The target is the YopX protein domain-containing protein from Phragmitibacter flavus.

Target sequence: MQRSKQTFIPKMTSFSPKSTKYLQVGHFWMIPIDDRRCACGVVLALVKNGDGKLDSRSFLAGLVDWTGRTVPDEDSIQGRRIVVERFTHIKTIQMSGGEVIGKVEPWWDRSSEISKDDSIPSAGYNVLTILAKKLAST

Starting nanobody, numbered sequentially along the chain: QVQLQESGGGLVQPGGSLRLSCAASGSDISFHDMGWYRQVPGKERELVATIYFEGQTSFADSARGRFTISRGNAKNTVYLQMNNLKPEDTAVYYCWSKLVLVPDGKTWGQGTQVTVSS

Structure prediction before any mutation:
């Protein structure tokens, strides 16, 4: 009997992007905290460089005010506060141990493509994971 | 709650240097963004420098290249090194602290006066 396979339609195939050309605003990924819990990162905006083209390596990432014992999904994260934002490298998704696993409709009020702005810090690969662990300990 | 105590202000000639200290007590600052504002009487406070909890720094244009900000983990203290001081740097300098992930305002100290005058 193949009823479960025939009726199951995955919402999105997960992927590990090598370039921001595969990202869209609202894509989200799992950030493992420990062997039982995770947090959620989200693409808040894509970055334009000085020639007006998309920066192929950098994007604006957010950390969602959510932790859970299951992978994040649209229903669990939609509308929650974005507790930190950072410009970061595309490898942050892979280096945090995750892949893009879904997409939300943005609830934040921000242009989908932006230039880098000194008022928002840049972050290395580990900053969102460090903050995710702090979020879970509260 | 974190309490902040600034020190290191004083009178200095143009071109001189000062190092301000901001000693924190009541909480460990390892998950705090820290920084400095300054205020000239009758004007709004101006953000001077920020050190984020992970170590990234940012500076106002007026301070860039002349000031550095650092964190002394063992002393729970943040420092502002001010070089090549100018009369327009004269102000009260306030340290501030913001616990990451928590919304709303900064905690700040009582301030320390910096006067740059020949």
């Amino acid at each position: 009997m193949q009823r479960s396979k025939q009726t199951f339609i995955p919402k999105m195939t997960s992927f590990s992007p090598k370039s921001t050309k595969y990202l869209q605003v609202g894509h989200f990924w799992m950030i493992p905290i420990d062997d039982r819990r995770c947090a959620c990162g989200v693409v808040l905006a894509l970055v334009k460089n000085g020639d007006g083209k998309l920066d192929s390596r950098s994007f604006l990432a957010g950390l969602v005010d959510w932790t859970g014992r299951t992978v994040p999904d649209e229903d669990s994260i939609q509308g929650r506060r974005i507790v930190v934002e950072r410009f970061t490298h595309i490898k942050t998704i892979q280096m945090s141990g995750g892949e893009v696993i879904g997409k939300v409709e943005p609830w934040w009020d921000r242009s989908s493509e932006i230039s880098k702005d000194d008022s928002i810090p840049s972050a290395g690969y580990n900053v969102l994971t460090i903050l995710a662990k702090k979020l879970a300990s509260t | 709650q974190v309490q902040l105590q600034e020190s290191g202000g004083g009178l200095v000639q143009p071109g001189g240097s000062l190092r301000l200290s901001c000693a924190a007590s009541g909480s460990d600052i390892s998950f705090h963004d820290m920084g400095w504002y300054r205020q000239v009487p009758g004007k709004e406070r101006e953000l001077v420098a920020t050190i984020y909890f992970e170590g990234q720094t940012s500076f106002a244009d007026s301070a860039r290249g002349r000031f550095t900000i650092s964190r002394g983990n063992a002393k729970n203290t943040v420092y502002l090194q001010m070089n090549n001081l100018k009369p327009e740097d004269t102000a009260v300098y306030y340290c501030w602290s913001k616990l990451v992930l928590v919304p709303d305002g900064k905690t700040w100290g009582q301030g320390t006066q910096v006067t740059v005058s020949s």

Every structure and binding effect here comes from computation, with nothing measured.

## Variant 1: V100F

The predicted effect of V100F, in CDR3, is negative. The binder's Val100 rests against Leu131 on a target helix, and with phenylalanine there the nanobody cannot be placed reliably. The ring may be too bulky for a spot that suits valine. The starting design remains the incumbent, the best so far and the base for the next variant.

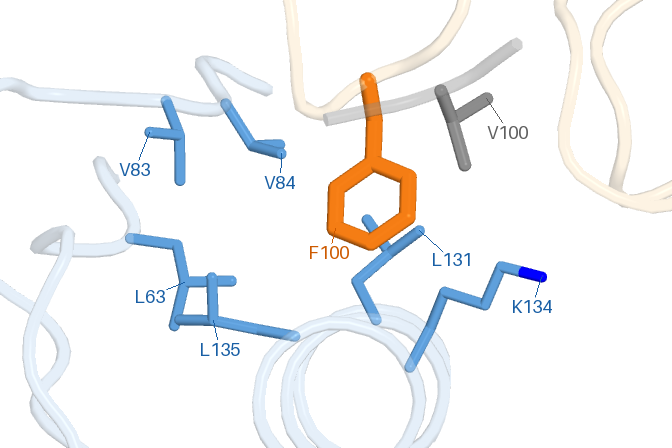
V100F near target Val83, Leu131 and Leu135, with the old side chain gray, the new one orange and target residues blue. The close-ups each come from a single predicted structure, whose polar contacts are dashed; the text counts only contacts that most of the models share.

## Variant 2: L101N

Next door, L101N is predicted to impair binding. The binder's Leu101 lies against target Val83, Leu131, Lys134 and Leu135, while its backbone hydrogen-bonds to target Arg81. Asparagine leaves the binding mode uncertain, probably because a polar amide is a poor partner for this largely greasy patch.

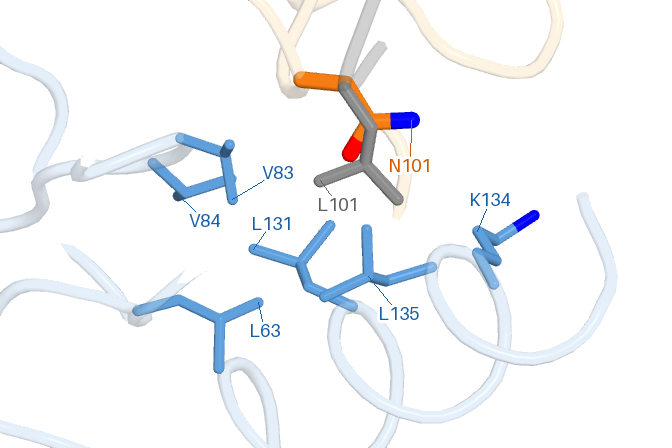
L101N with target Val83, Leu131, Lys134 and Leu135.

## Variant 3: Y52A

With Y52A in CDR2, predicted binding is stronger. The binder's Tyr52 leans on target Pro121, which alanine only grazes, so that contact doesn't explain the gain.

The benefit may come from the interface resettling. Binder Asp33 replaces Glu54 as the salt-bridge partner of target Arg86, and binder Leu47 and Leu101 pick up target Asp118 and Val84, respectively. Binder Phe31 loses target Ile130. This variant becomes the incumbent.

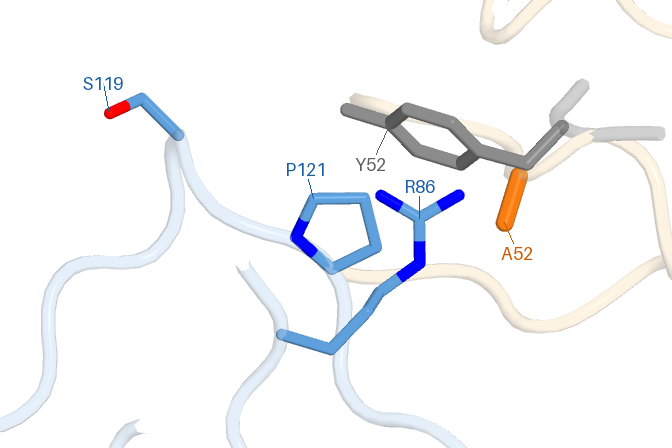
Y52A beside target Arg86, Ser119 and Pro121.

## Variant 4: F59L

F59L leaves predicted binding essentially unchanged. Both phenylalanine and leucine at this CDR2 position only brush target Asp118, which suggests there is little to gain or lose. The incumbent keeps Phe59.

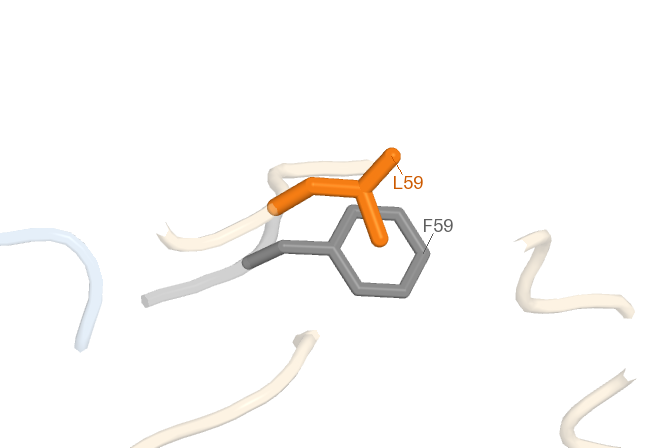
F59L, with no target residue near enough to draw.

## Variant 5: F53Y

Predicted affinity is much lower with F53Y. The binder's Phe53, in CDR2, sits against Val127, Ile130 and Leu131 on the target helix. Tyrosine adds just a hydroxyl, yet no dependable complex emerges. A likely reason is the cost of burying a polar group among nonpolar side chains.

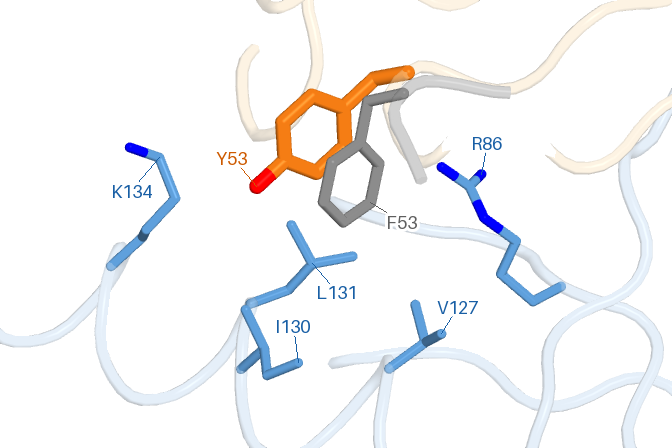
F53Y facing target Val127, Ile130 and Leu131.

## Variant 6: F59Y

The predicted effect of F59Y is about neutral. Tyrosine, like phenylalanine, hardly reaches target Asp118. The neighboring binder residue, Ser58, gains a hydrogen bond to that aspartate, but this brings no clear advantage and the swap is not kept.

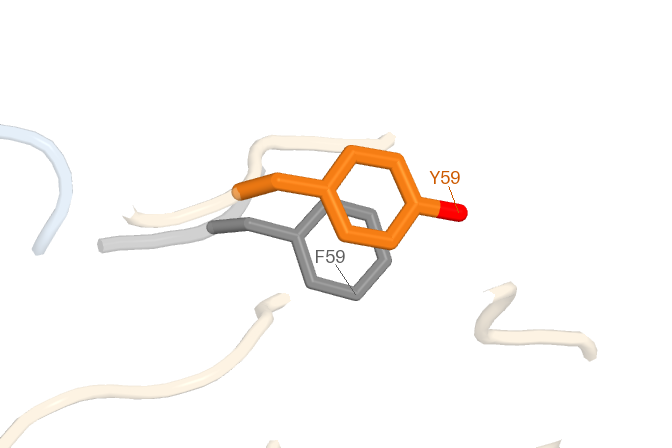
F59Y, with the target too distant for any of its residues to appear.

## Variant 7: D33I

D33I, in CDR1, is predicted to impair binding severely. In the incumbent, Asp33 forms the salt bridge to target Arg86. Isoleucine cannot pair with that positive charge, which plausibly explains why the variant has no convincing docking arrangement.

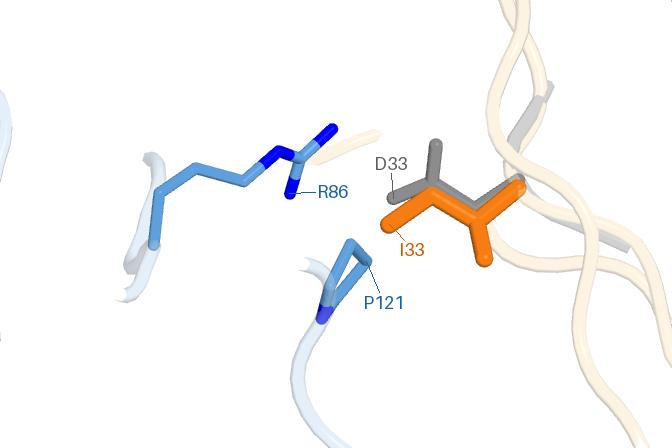
D33I laid onto the earlier design's pose, near target Arg86 and Pro121.

## Variant 8: F53Y and V102R

Combining F53Y with V102R makes predicted binding far weaker. The binder's Phe53 covers the target helix, whereas its Val102 only skims target Val83, and the variant's own contacts cannot be trusted. F53Y alone already causes a large loss, so this says little about arginine at 102.

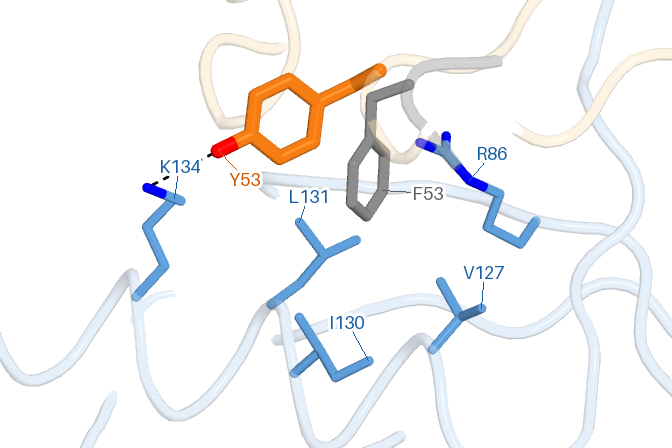
The F53Y swap with target Val127, Ile130, Leu131 and Lys134.

## Variant 9: V100G

Predicted binding is sharply reduced by V100G. Glycine removes the side chain that meets target Leu131 and may loosen CDR3, and the nanobody's placement becomes doubtful. Since phenylalanine also fares badly here, the position seems to suit a compact side chain, perhaps partly to hold the loop's shape.

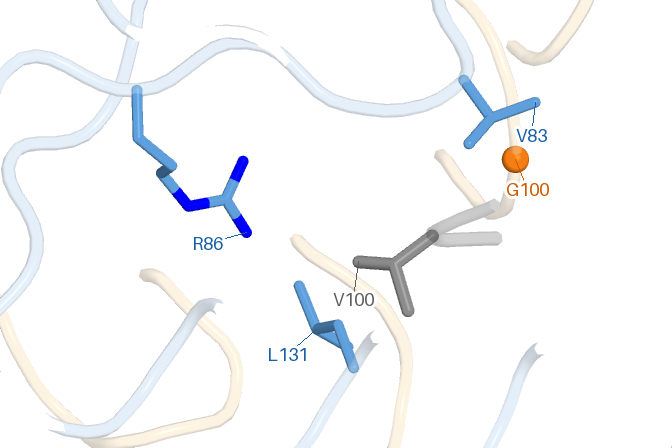
V100G superimposed on the earlier design's pose, with target Val83, Arg86 and Leu131.

## Variant 10: F31L and E54L

Together, F31L and E54L have a strongly negative predicted effect. In the incumbent, Phe31 of CDR1 contacts target Leu131 and Lys134, and Glu54 of CDR2 contacts target Val127. The pair removes an aromatic ring and an acid near target Arg86, and no reliable pose remains. Either loss could be responsible.

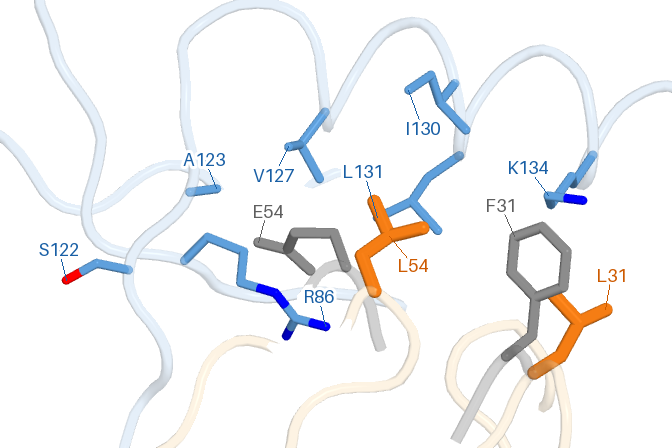
F31L and E54L with target Arg86, Val127, Leu131 and Lys134.

## Variant 11: F53V

F53V gives much lower predicted affinity. Valine is still hydrophobic, but it is probably too short to span target Val127, Ile130 and Leu131 as the ring does. The modelled complex is too uncertain to show what it touches instead.

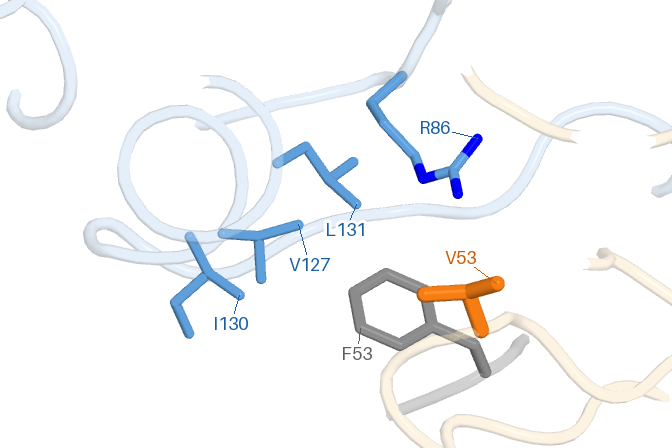
F53V opposite target Val127, Ile130 and Leu131.

## Variant 12: L101K

With L101K, predicted binding is far weaker. The incumbent's Leu101 nestles between Val83 and Val84 on a target strand and Lys134 and Leu135 on the helix. Lysine would bring a positive charge into that nonpolar site, beside the target's own lysine, which may be why no credible binding mode is found.

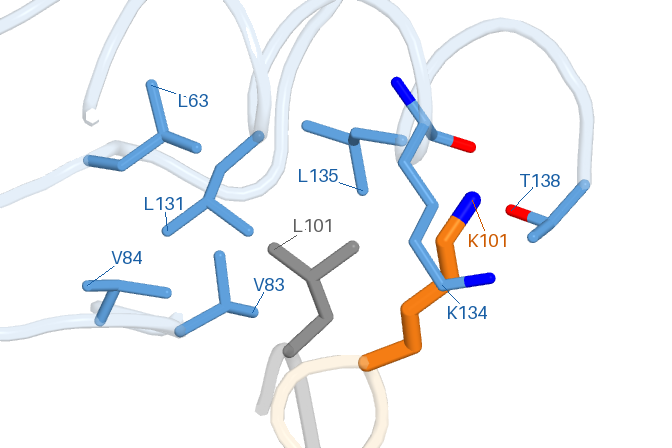
L101K laid onto the earlier design's pose, among target Val83, Val84, Lys134 and Leu135.

## Variant 13: P103A

P103A is predicted to impair binding. The binder's Pro103 rests on target Val83, while alanine makes only glancing contact with target Ile82. Binder Leu101 gains target Leu131, but that does not compensate. Proline may contribute both packing surface and stiffness to CDR3.

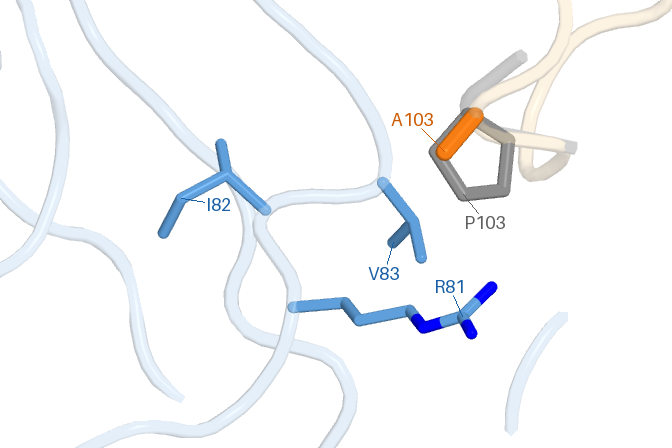
P103A alongside target Arg81, Ile82 and Val83.

## Variant 14: F31Y and L101M

Predicted affinity is lower for F31Y plus L101M. The binder's Tyr31 keeps target Lys134 but loses Leu131. Its Met101 retains all of leucine's partners and adds target Leu131, so touching more residues is no guarantee of a better design. The new hydroxyl or methionine's flexibility could carry the cost, but neither swap is tested alone.

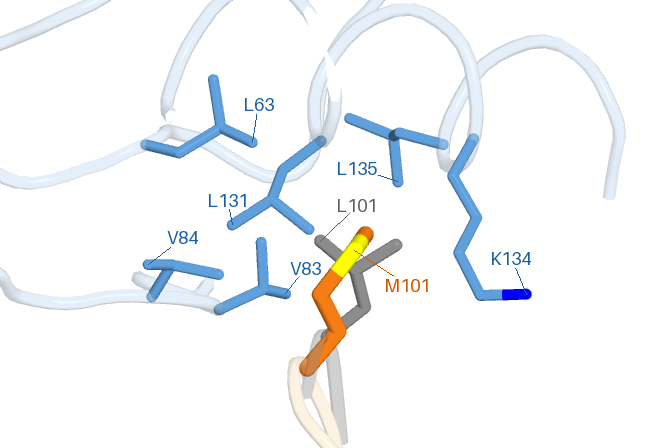
The L101M swap amid target Val83, Val84, Leu131, Lys134 and Leu135.

## Variant 15: A52W and V102R

Predicted affinity is higher for A52W plus V102R. Where the binder's Ala52 scarcely meets target Pro121, Trp52 lies against both Ser119 and Pro121 of that loop. Binder Arg102 has no consistent partner, in place of valine's faint contact with target Val83.

Elsewhere, binder Glu54 regains its salt bridge to target Arg86, and binder Phe31 and Gln56 return to target Ile130 and Pro121. Binder Leu47, Val100 and Leu101 lose target Asp118, Leu131 and Val84, respectively. The broad indole looks like the more likely contributor, though no variant isolates it. Both swaps enter the incumbent.

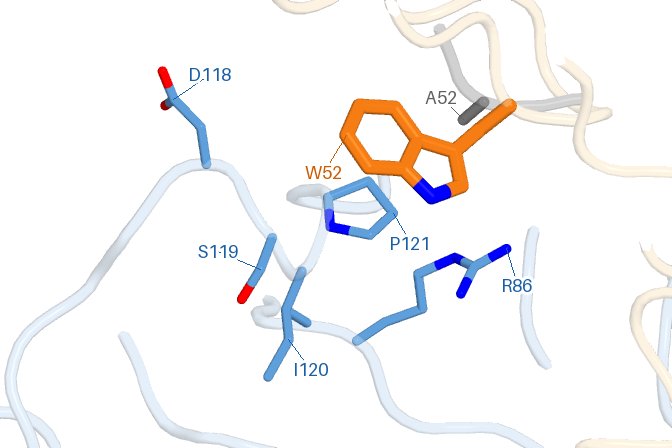
The A52W swap by target Arg86, Asp118, Ser119 and Pro121.

## Variant 16: F53L

F53L greatly reduces predicted binding. In this incumbent, Phe53 presses on target Val127 and Leu131, and leucine yields no well-defined complex. Taken with tyrosine and valine, this suggests that the site needs both the flat ring and a nonpolar tip.

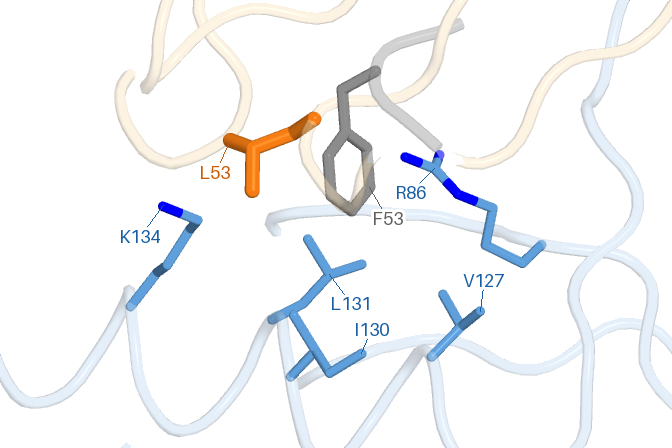
F53L next to target Val127, Ile130 and Leu131.

## Variant 17: S58R

S58R, in CDR2, is predicted to improve binding. The binder's Ser58 already touches target Asp118. Arginine keeps that contact, adds a salt bridge to the aspartate and reaches target Ser119. A long, positive side chain appears well matched to this acidic spot on the loop, and the swap is carried forward.

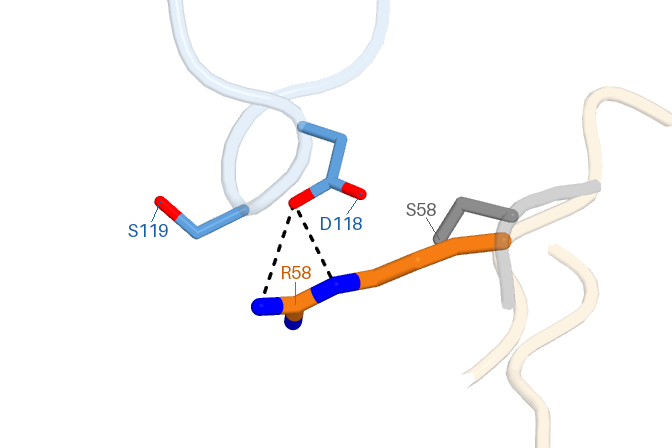
S58R with target Asp118 and Ser119.

## Variant 18: F31K and R58F

The predicted effect of F31K with R58F is strongly negative. The binder gives up Phe31's ring against target Ile130, Leu131 and Lys134, along with Arg58's salt bridge to target Asp118, and it can no longer be positioned with confidence. Its new lysine might also be repelled by target Lys134. The two swaps' shares cannot be separated, and the incumbent stands.

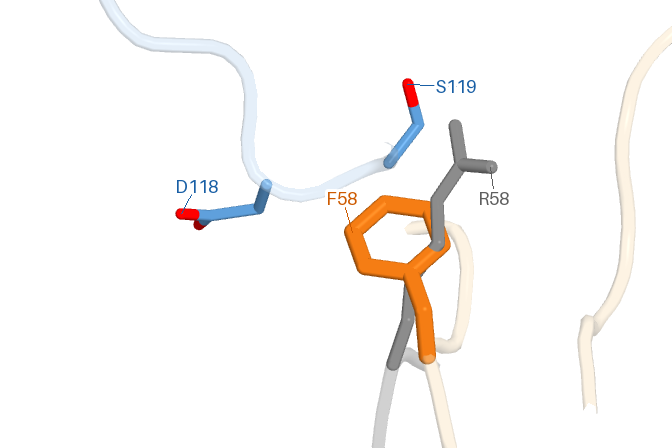
The R58F swap near target Asp118 and Ser119.

## The resulting design

The best design is variant 17, which differs from the start by Y52W, S58R and V102R. Its predicted binding is far stronger than the starting nanobody's, although the modelled interface is only moderately confident.

Final sequence: QVQLQESGGGLVQPGGSLRLSCAASGSDISFHDMGWYRQVPGKERELVATIWFEGQTRFADSARGRFTISRGNAKNTVYLQMNNLKPEDTAVYYCWSKLVLRPDGKTWGQGTQVTVSS

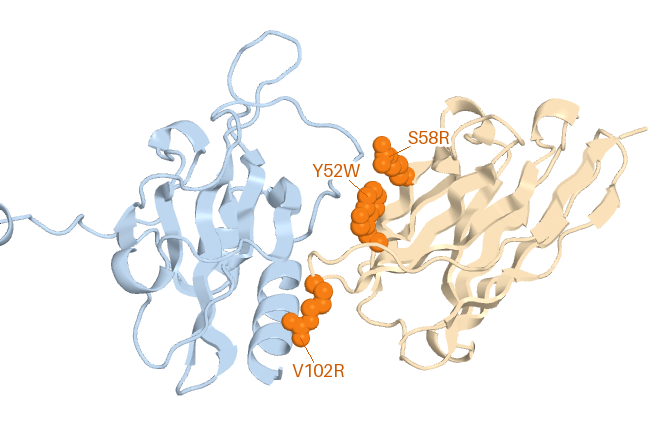
The whole final complex, with the target pale blue, the binder pale orange and side chains that differ from the start as orange spheres.

## What this target wants from a binder

The predictions favor nonpolar cover for the target helix from Val127 to Leu135 and for nearby Val83. The binder supplies it through Phe31, Phe53 and Leu101. Position 53 is especially demanding, since tyrosine, valine and leucine all cost heavily. At 101, avoid polar or charged side chains such as asparagine and lysine. Phe31 looks worth keeping too, though it is only ever changed alongside another residue. In the rest of CDR3, valine is favored at 100 over phenylalanine or glycine, and proline at 103 over alanine.

Around that core, the predictions favor complementary charges: arginine at binder position 58 for target Asp118, and the acids Asp33 and Glu54 near target Arg86, whose partner varies between designs. Avoid making those positions hydrophobic, with the clearest evidence at 33.

The binder positions along the target's Asp118 to Ser122 loop offer the most room for change. Alanine at 52 does better than tyrosine, and tryptophan together with Arg102 does better again, so there is no simple size rule. Binder Gln56 supports this edge by touching target Pro121 and hydrogen-bonding to the backbone of target Ser122, while position 59 accepts leucine or tyrosine with little predicted effect.